An arginine near the start of a helix stood out on the target, the small ribosomal subunit protein uS9 of Thermus thermophilus. The starting antibody Fv held it between two light-chain aspartates. Every structure and binding effect described here was a computational prediction, not a measurement.

Target: MEQYYGTGRRKEAVARVFLRPGNGKVTVNGQDFNEYFQGLVRAVAALEPLRAVDALGHFDAYITVRGGGKSGQIDAIKLGIARALVQYNPDYRAKLKPLGFLTRDARVVERKKYGKHKARRAPQYSKR

Starting design: VH: QITLKESGPTLVKPTQTLTLTCTFSGFLLSKSVVITSWIRQPPGKALEWLASIYFNDAKYYNPSLKSRLTVTKDTSKNQVVLTMTNMDPVDTATYYCARISFSDGTYWGQGTLVTVSS VL: DIQMTQSPSSLSTSVGDRVTITCRASQDIKDDLAWYQQKPGKAPKLLIYDATKLRSGVASRFSGSGSGTDFTFTISSLQPEDVATYFCQQLYIVPLTFGQGTKLEIK

Predicted complex (target, then binder):
């Protein structure tokens, strides 16, 4: 079965995204996307990369996330989806990159700090 | 230019069902990551959220009104429809639809006044 | 449900004065807060989104600050056309909730 993979990270959140050709089913840690995020308004932004390449409803996404809060997980999923789409079709990079969907937040440039909310005392809430 | 327009009856009798339609121009629901919300405002009172429908068909309702509300989306007509059953004079209000997006902000329709009178 | 407590409920002040209106959320809503202006008979007009970001085409005398639970809306120098009711709204999680409004008048 064809499957396309991408990872995304935001602060302590890590997302692993598996895309398959399908009809728009999205699961997060075995739950329906909408059940996992329980009405968080910003959660819809995680799916923007699919819209940007006109692929809403053309893929099923099987997503696992760990670490961070729901907000960071949303951003991690967004990056993971964008990366999986580029694996599916490298030409999508031209659509996704100008929109910033393939770019980490500058504050998350170094993965090794993320663990990075692990400051020397309680994580300095540097913003996460 | 993005616009939203509410349409439906302006006068409803108690116990009747209200059906309101929000028609979108300047973008397509089928190609947009947006949330459509219905909000009402009784004369001189605060705004009250009624329901939201997400682009992926997730639906959420005001818990105090949940049994009376249904929201649906028809992407072929570029419309979102609200149905509210068992109308009562206290439901007299201006009803708005709004489009929430994180790419270009929230847009509101002009609103439609619905009067419920026995 | 997230309660939005807006203060004050009304305010009367002079042209040129600084106006400050506050909203408090009953729980952390991050930066997912909007400020609206509403004139009689009109739909709400979005002024500020994401707590601090001025919407395109909105006058620079309007500003927003805060995050988490405590938010402030400011008009740096009140103009006659700013007479309106102002609302906050949280857009973090459904049910979406609004502040009760602040009616702003000129003395």
């Amino acid at each position: 079965m064809e499957q396309y993979y991408g990872t995304g990270r935001r602060k302590e959140a890590v997302a692993r995204v598996f895309l398959r050709p399908g009809n728009g089913k999205v699961t997060v840690n075995g739950q329906d996307f909408n059940e996992y995020f329980q009405g968080l308004v910003r959660a819809v932004a995680a799916l923007e990369p699919l819209r940007a390449v006109d692929a809403l409803g053309h893929f099923d996404a099987y997503i696992t996330v760990r670490g961070g809060g729901k907000s960071g997980q949303i951003d991690a999923i967004k990056l993971g989806i964008a990366r999986a789409l580029v694996q599916y079709n490298p030409d999508y990079r031209a659509k996704l990159k100008p929109l910033g969907f393939l770019t980490r937040d500058a504050r998350v440039v170094e993965r090794k700090k993320y663990g990075k909310h692990k400051a020397r005392r309680a994580p300095q809430y540097s913003k996460r | 230019q993005i616009t939203l327009k509410e349409s439906g009856p302006t006068l409803v009798k108690p116990t009747q069902t209200l059906t309101l339609t929000c028609t979108f121009s300047g973008f397509l629901l089928s190609k947009s990551v947006v949330i459509t919300s219905w909000i009402r405002q009784p004369p001189g009172k605060a705004l009250e959220w009624l329901a939201s429908i997400y682009f992926n068909d997730a639906k959420y309702y005001n818990p105090s009104l949940k049994s009376r509300l249904t929201v649906t989306k028809d992407t072929s007509k570029n419309q979102v429809v609200l149905t509210m059953t068992n109308m009562d004079p206290v439901d007299t209000a201006t009803y708005y639809c709004a489009r929430i997006s994180f790419s270009d902000g929230t847009y509101w329709g002009q609103g439609t006044l619905v009067t419920v009178s026995s | 449900d997230i309660q939005m407590t807006q203060s004050p409920s009304s305010l009367s002040t002079s042209v040129g004065d600084r106006v400050t209106i506050t909203c408090r959320a009953s729980q952390d809503i991050k930066d997912d807060l909007a400020w609206y202006q509403q004139k009689p008979g009109k739909a709400p007009k979005l002024l500020i989104y994401d707590a601090t970001k001025l919407r395109s085409g909105v006058a620079s005398r309007f500003s927003g600050s805060g995050s988490g639970t405590d938010f402030t809306f400011t008009i740096s120098s009140l103009q006659p056309e700013d007479v309106a009711t102002y609302f906050c709204q949280q857009l973090y999680i459904v049910p979406l909730t609004f502040g009760q409004g602040t009616k702003l008048e000129i003395k």

Numbering ran sequentially along each chain, and residues not marked heavy or light belonged to the target. The arginine, Arg42, followed a loop through Gly39 and Leu40, and shared its helix with the nonpolar Val41, Val44 and Leu47. Each variant was built on the best design so far, the incumbent.

The first variant had leucine in place of heavy Ile35, which touched Val41 and Val44, and tyrosine and asparagine in place of light Ile93 and light Val94, both against Gly39. Its predicted binding was about as strong as the incumbent's. The tyrosine hydrogen-bonded to the Gln38 backbone, but the leucine lost Val44, perhaps an even trade. Ties like this were not carried forward.

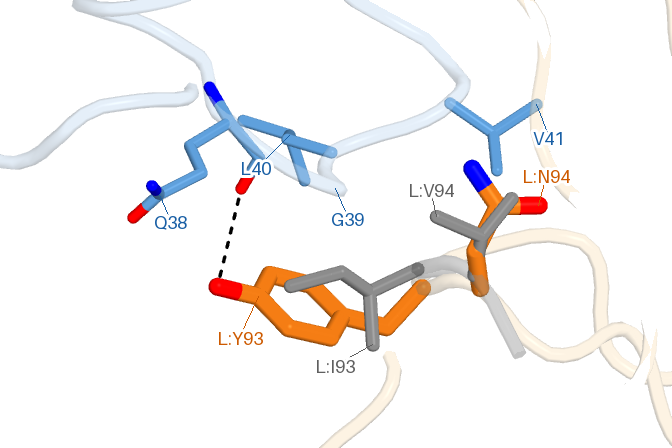
Tyrosine at light 93 and asparagine at light 94 near Gln38 and Gly39, with old side chains gray, new ones orange and target residues blue. Here and below, any dashes link polar atoms that lie close in one sampled model; the text counts only contacts that most of the models share.

In CDR-H2, phenylalanine went in place of heavy Tyr54, which bonded to the Gly39 backbone, isoleucine in place of heavy Phe55, on Val44 and Leu47, and glycine in place of heavy Ala58, on Asn34. Predicted verdict: gain, and all three were kept. The new ring covered Gly39, Val41 and Val44, plausibly suiting that nonpolar patch, while the other two only grazed the target. No single change could be credited.

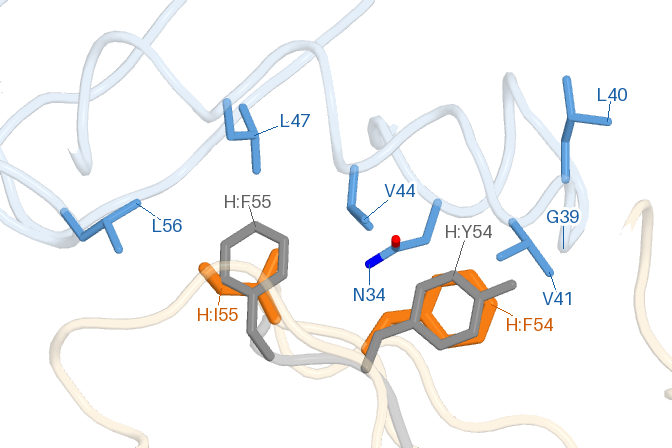
Phenylalanine at heavy 54 and isoleucine at heavy 55 near Val41, Val44 and Leu47.

Next came leucine in place of heavy Asn56, which touched Leu47 and bonded through its backbone to Asn34. Benchmarked against the incumbent, this variant ranked higher for predicted binding and replaced it. Leucine kept both contacts and added Val26 and Phe33, suggesting that this hydrophobic cluster preferred a hydrocarbon to an amide.

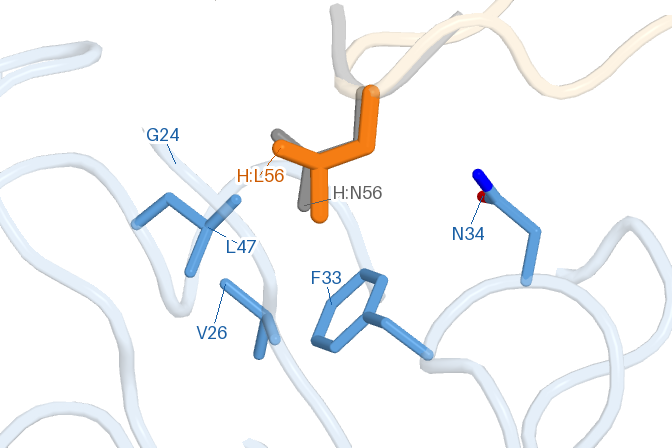
Leucine at heavy 56 with Val26, Phe33 and Leu47.

Threonine went in place of light Val94, which rested on Gly39 and shared a backbone hydrogen bond with it. Modelled binding was about as strong as before. The bond survived, as expected of one needing no side chain.

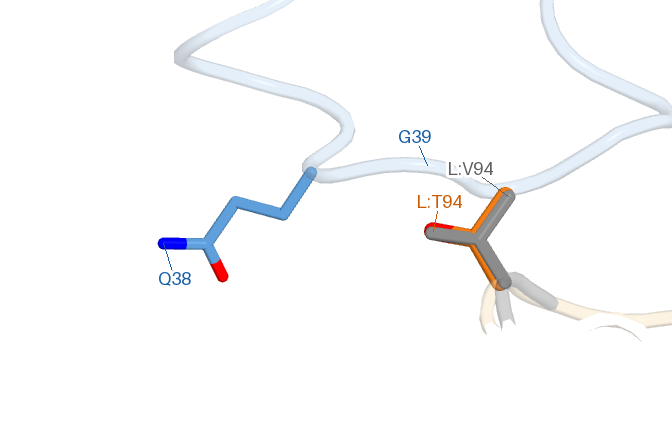
Threonine at light 94 beside Gln38 and Gly39.

Tyrosine, phenylalanine and asparagine returned in place of heavy Phe54, heavy Ile55 and heavy Leu56, which together covered the nonpolar surface from Val41 to Phe33. Predicted verdict: loss. Asparagine bonded to Asn34 but gave up Val26 and Phe33, a likely cost given the earlier single change there.

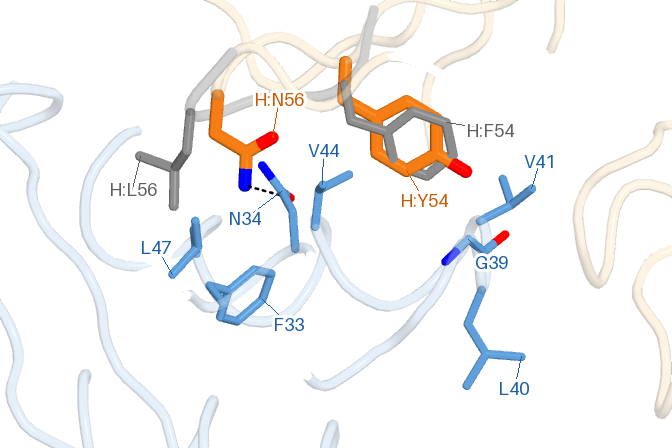
Tyrosine at heavy 54 and asparagine at heavy 56 near Phe33, Asn34 and Gly39.

Tyrosine alone then went in place of heavy Phe54, on Gly39, Val41 and Val44. Against the incumbent, it ranked about equally for predicted binding. It retained those contacts and bonded to the Gly39 backbone, a bond that perhaps only repaid stripping water from the hydroxyl.

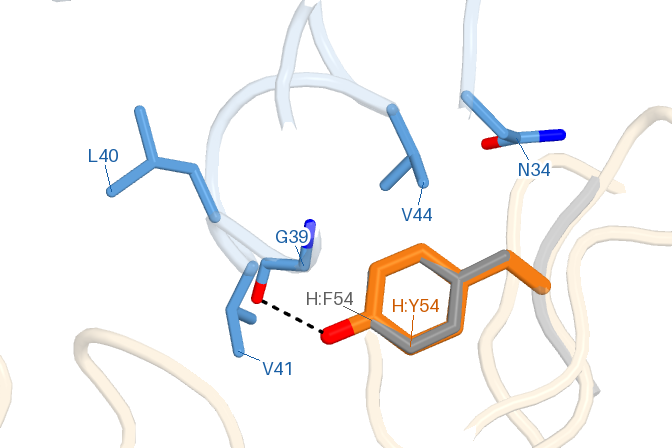
Tyrosine at heavy 54 with Gly39, Val41 and Val44.

Aspartate went in place of light Leu91, a CDR-L3 residue that just brushed Val41. Predicted binding was slightly stronger, and this became the incumbent. Aspartate also merely brushed Val41, but the antibody shifted and heavy Val33 reached Leu47, so the benefit may have been indirect.

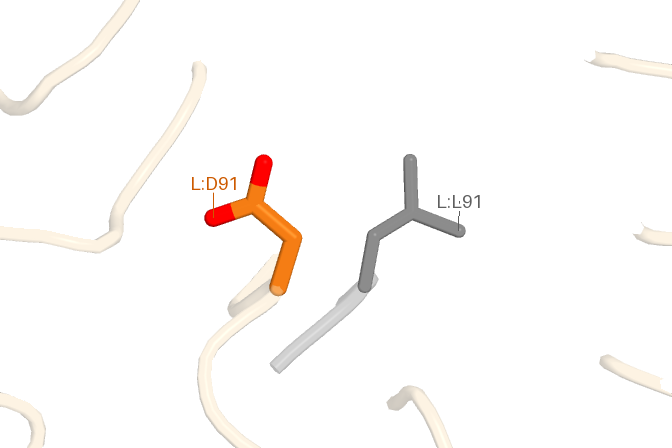
Aspartate at light 91, with no target residue near enough to draw.

Threonine was tried in place of light Ile93, which leaned on Leu40. Predicted verdict: neutral. It kept Leu40 and bonded to the Gly39 backbone, suggesting that this position tolerated polarity.

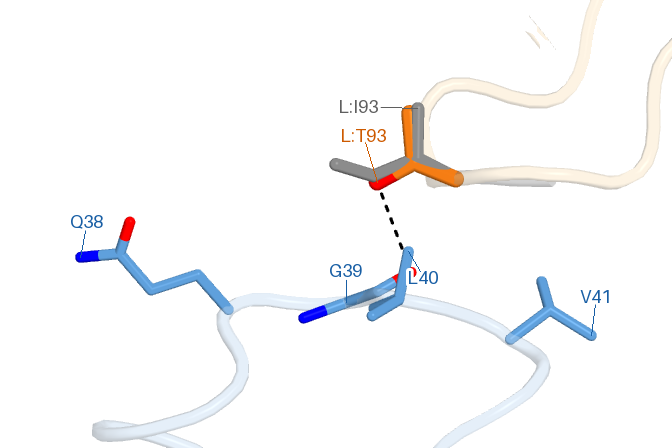
Threonine at light 93 beside Gly39 and Leu40.

One variant combined glutamine in place of heavy Val33, which spanned Val44 to target Leu56, glutamate in place of heavy Phe102, on Val41, Arg42, Val44 and Ala45, and tyrosine in place of light Ser56, which had no steady partner. It ranked level with the incumbent for computed binding. In a shifted pose, glutamate formed a salt bridge with Lys78 and tyrosine met Lys116 through Lys118, possibly offsetting reduced packing on the helix.

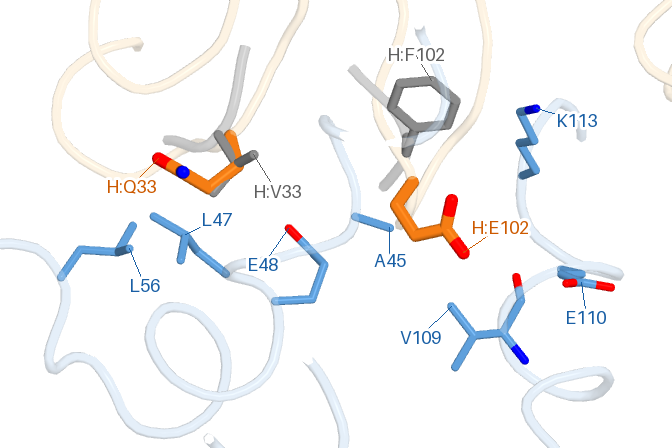
Glutamate at heavy 102 and glutamine at heavy 33 near Ala45, Leu47 and Glu48.

Glutamate in place of heavy Phe102, the ring on Val41, Arg42, Val44 and Ala45, was then tried alone. Predicted binding was about as strong as the incumbent's. The pose moved, leaving glutamate on Ala45 and near the like charge of Glu48. These contacts did not explain the tolerance.

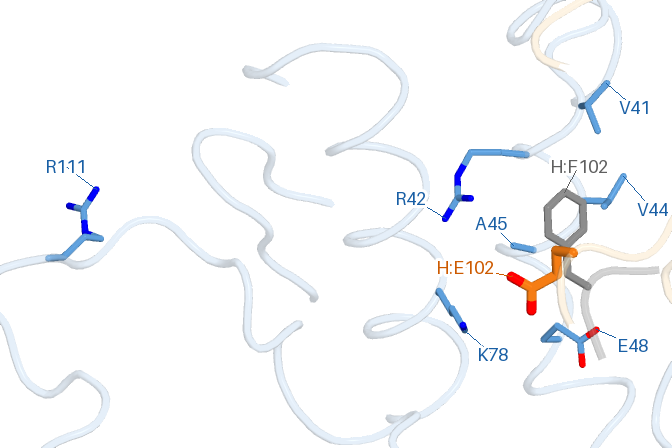
Glutamate at heavy 102 with Arg42, Ala45 and Glu48.

Phenylalanine went in place of heavy Leu56, on Val26, Phe33 and Leu47, with tryptophans in place of heavy Gly105 and light Ser56, neither in steady contact. Predicted verdict: loss. The tryptophans reached the target's C-terminal tail, but the antibody moved and heavy Phe54 left Val41 and Val44, which may have outweighed the additions.

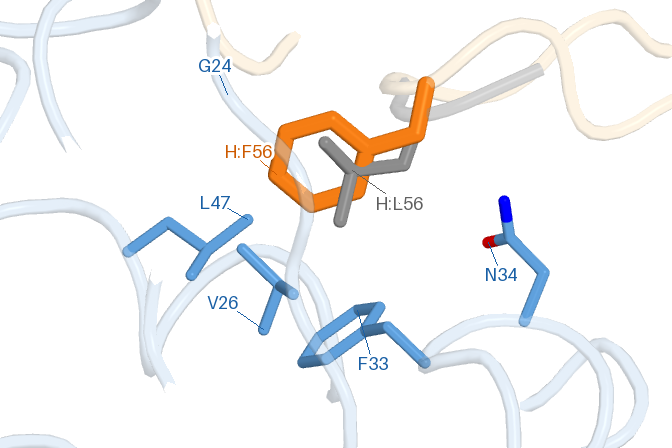
Phenylalanine at heavy 56 with Val26, Phe33 and Leu47.

Glutamine went in place of heavy Phe54, which covered Gly39, Val41 and Val44. Benchmarked against the incumbent, it ranked about equally for predicted binding. The pose changed, and glutamine kept Val44 and bonded to Asn34, perhaps compensating for lost packing.

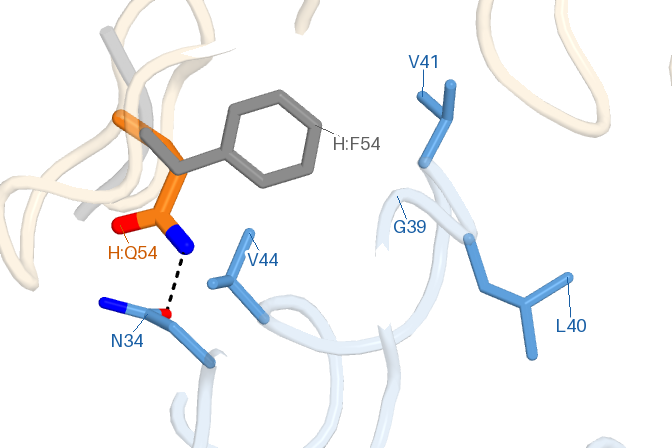
Glutamine at heavy 54 near Asn34 and Val44.

Isoleucine went in place of heavy Gly105, a CDR-H3 residue without lasting contact. Modelled binding was about as strong as before. Isoleucine touched Arg128, the target's last residue, which was possibly too mobile to offer much.

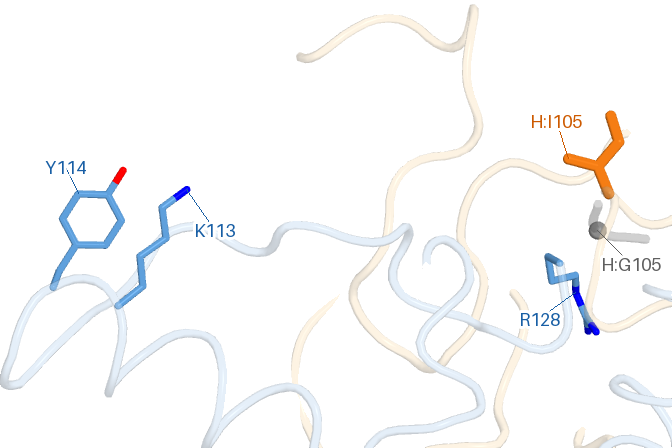
Isoleucine at heavy 105 near Tyr114 and Arg128.

Valine went in place of heavy Ser30 and methionine in place of heavy Ile100, which grazed target Leu56 and Val41 respectively. With them came threonine in place of heavy Tyr60, which lay on Gln38 and Gly39 and bonded to the Asn34 and Gly39 backbones. Predicted verdict: large loss. The pose shifted and none of the new residues held a contact. Removing the tyrosine was the likeliest cause, though it was not tested alone.

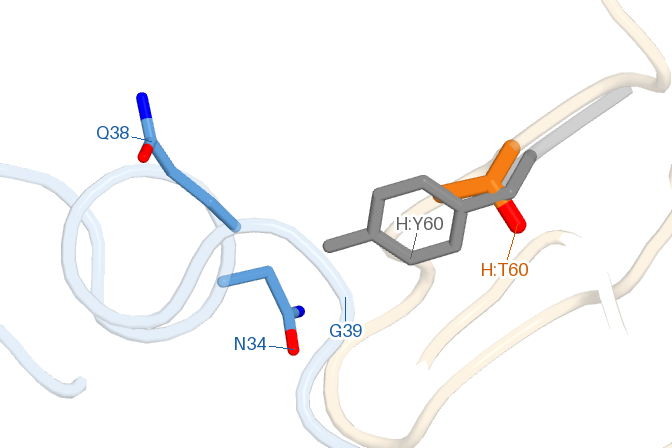
Threonine at heavy 60 with Asn34, Gln38 and Gly39.

Phenylalanine alone went in place of heavy Leu56, on Val26, Phe33 and Leu47. It ranked alongside the incumbent for predicted binding. The ring kept all three partners in a shifted pose but lost the backbone bond to Asn34. The earlier loss with this change therefore probably involved one or both tryptophans.

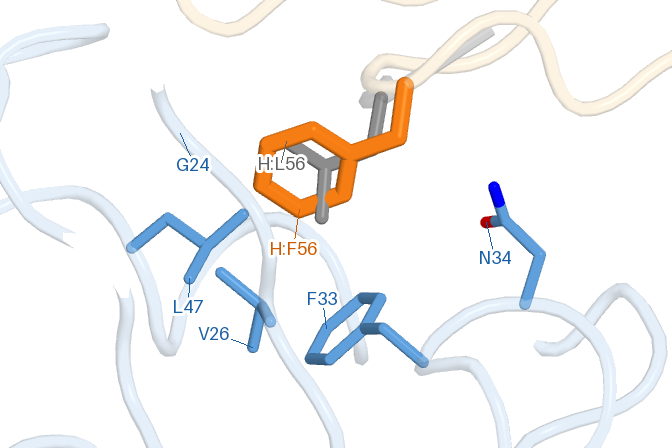
Phenylalanine at heavy 56 near Phe33, Asn34 and Leu47.

Proline went in place of heavy Gly105, which had no regular partner. Computed binding was about as strong as the incumbent's. Proline met Tyr114, another contact outside the main site that apparently added little.

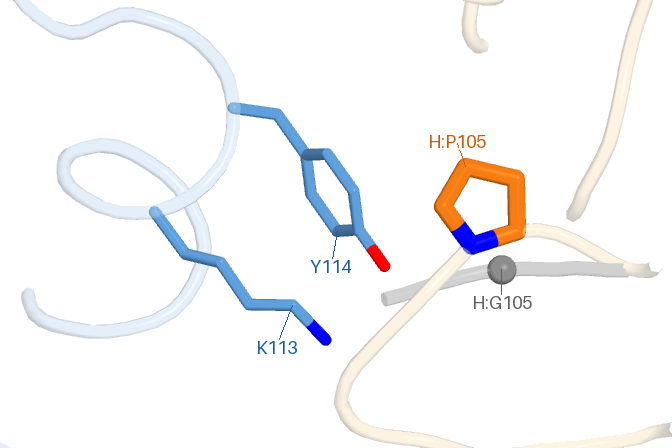
Proline at heavy 105 beside Lys113 and Tyr114.

Tryptophan was tried in place of heavy Phe54, on Gly39, Val41 and Val44. Predicted verdict: loss. It added Leu40, but the antibody shifted, heavy Val33 left Leu47 and heavy Leu56 lost its bond to Asn34. The larger ring seemingly displaced its neighbors.

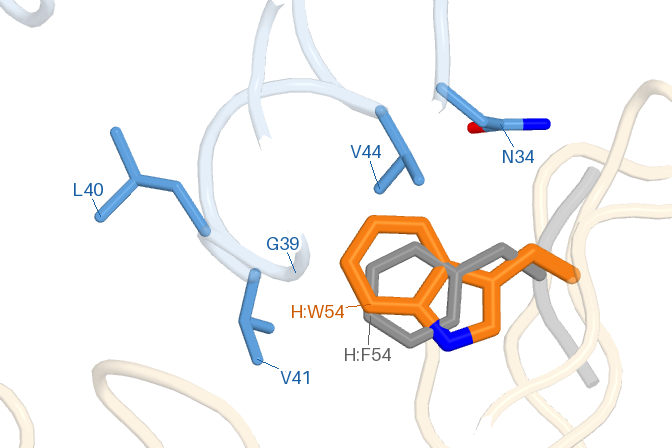
Tryptophan at heavy 54 with Leu40, Val41 and Val44.

Tyrosine went in place of heavy Ser103, which skimmed Glu48 and Arg51, tryptophan in place of light Tyr92, on Leu40 and Val41, and tyrosine in place of light Val94, on Gly39. Against the incumbent, the variant ranked lower for predicted binding. Each larger residue touched more of the target, yet the pose moved, heavy Val33 lost Val44 and Glu48, and the salt bridge from heavy Lys31 to Asp54 broke. Their combined bulk may have spoiled the fit.

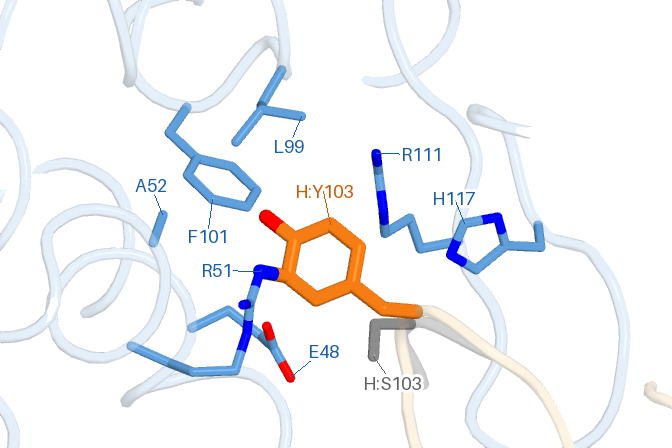
Tyrosine at heavy 103 near Glu48, Arg51 and His117.

Serine went in place of heavy Leu56, which sat against Val26, Phe33 and Leu47. Predicted binding was about as strong as the incumbent's. In a shifted pose, serine kept only Phe33 of these, while it and heavy Gly58 made new bonds to Asn34. That may have compensated, though the contacts did not clearly explain why serine matched leucine when asparagine had not.

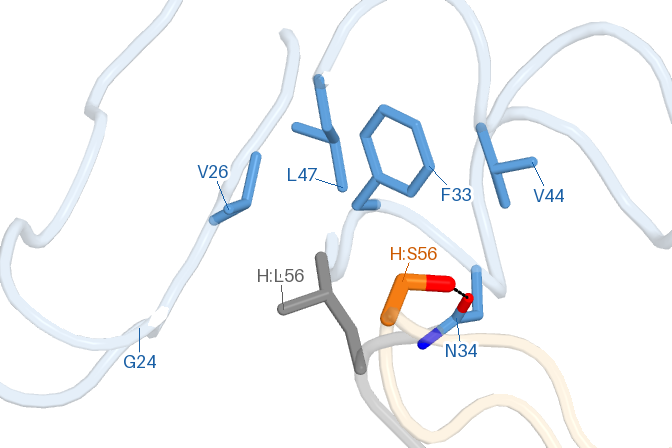
Serine at heavy 56 with Phe33 and Asn34.

The best design overall carried heavy Phe54, heavy Ile55, heavy Leu56, heavy Gly58 and light Asp91, and ranked far above the start for predicted binding, with a confidently modelled interface.

Final design: VH: QITLKESGPTLVKPTQTLTLTCTFSGFLLSKSVVITSWIRQPPGKALEWLASIFILDGKYYNPSLKSRLTVTKDTSKNQVVLTMTNMDPVDTATYYCARISFSDGTYWGQGTLVTVSS VL: DIQMTQSPSSLSTSVGDRVTITCRASQDIKDDLAWYQQKPGKAPKLLIYDATKLRSGVASRFSGSGSGTDFTFTISSLQPEDVATYFCQQDYIVPLTFGQGTKLEIK

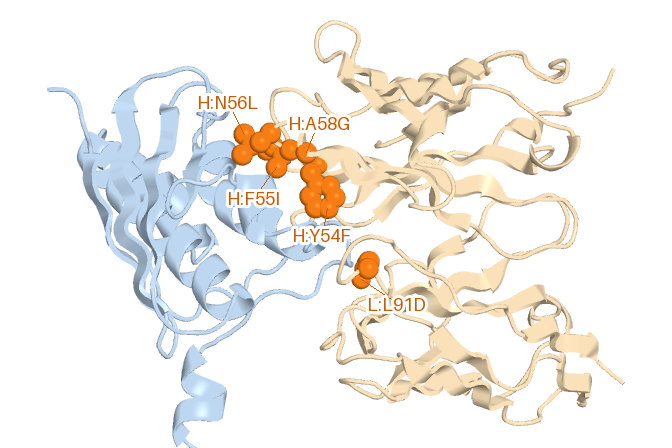
The final complex, with the target pale blue, the binder pale orange and side chains that differ from the start as orange spheres.

The predictions favored a binder that covered the target's nonpolar helix face and hydrogen-bonded to the backbone just before it. Heavy Val33, heavy Ile35, heavy Ile55 and heavy Phe102 supplied packing, although the last tolerated glutamate. Heavy 56 gave the clearest single gain, with leucine against Val26, Phe33 and Leu47; phenylalanine and serine did about as well, asparagine worse. Heavy 54 accepted phenylalanine, tyrosine or glutamine, and heavy Tyr60 appeared worth preserving for its backbone-directed bonds.

Light Asp32 and light Asp50, never varied, paired with Arg42, while light 92 and light 94 bonded backbone to backbone with Val41 and Gly39. Aspartate at light 91 was slightly favored. The predictions disfavored tryptophan at heavy 54 and the combinations of bulky aromatics that loosened the hold on the helix, and extra contacts with the target's tail brought no evident benefit.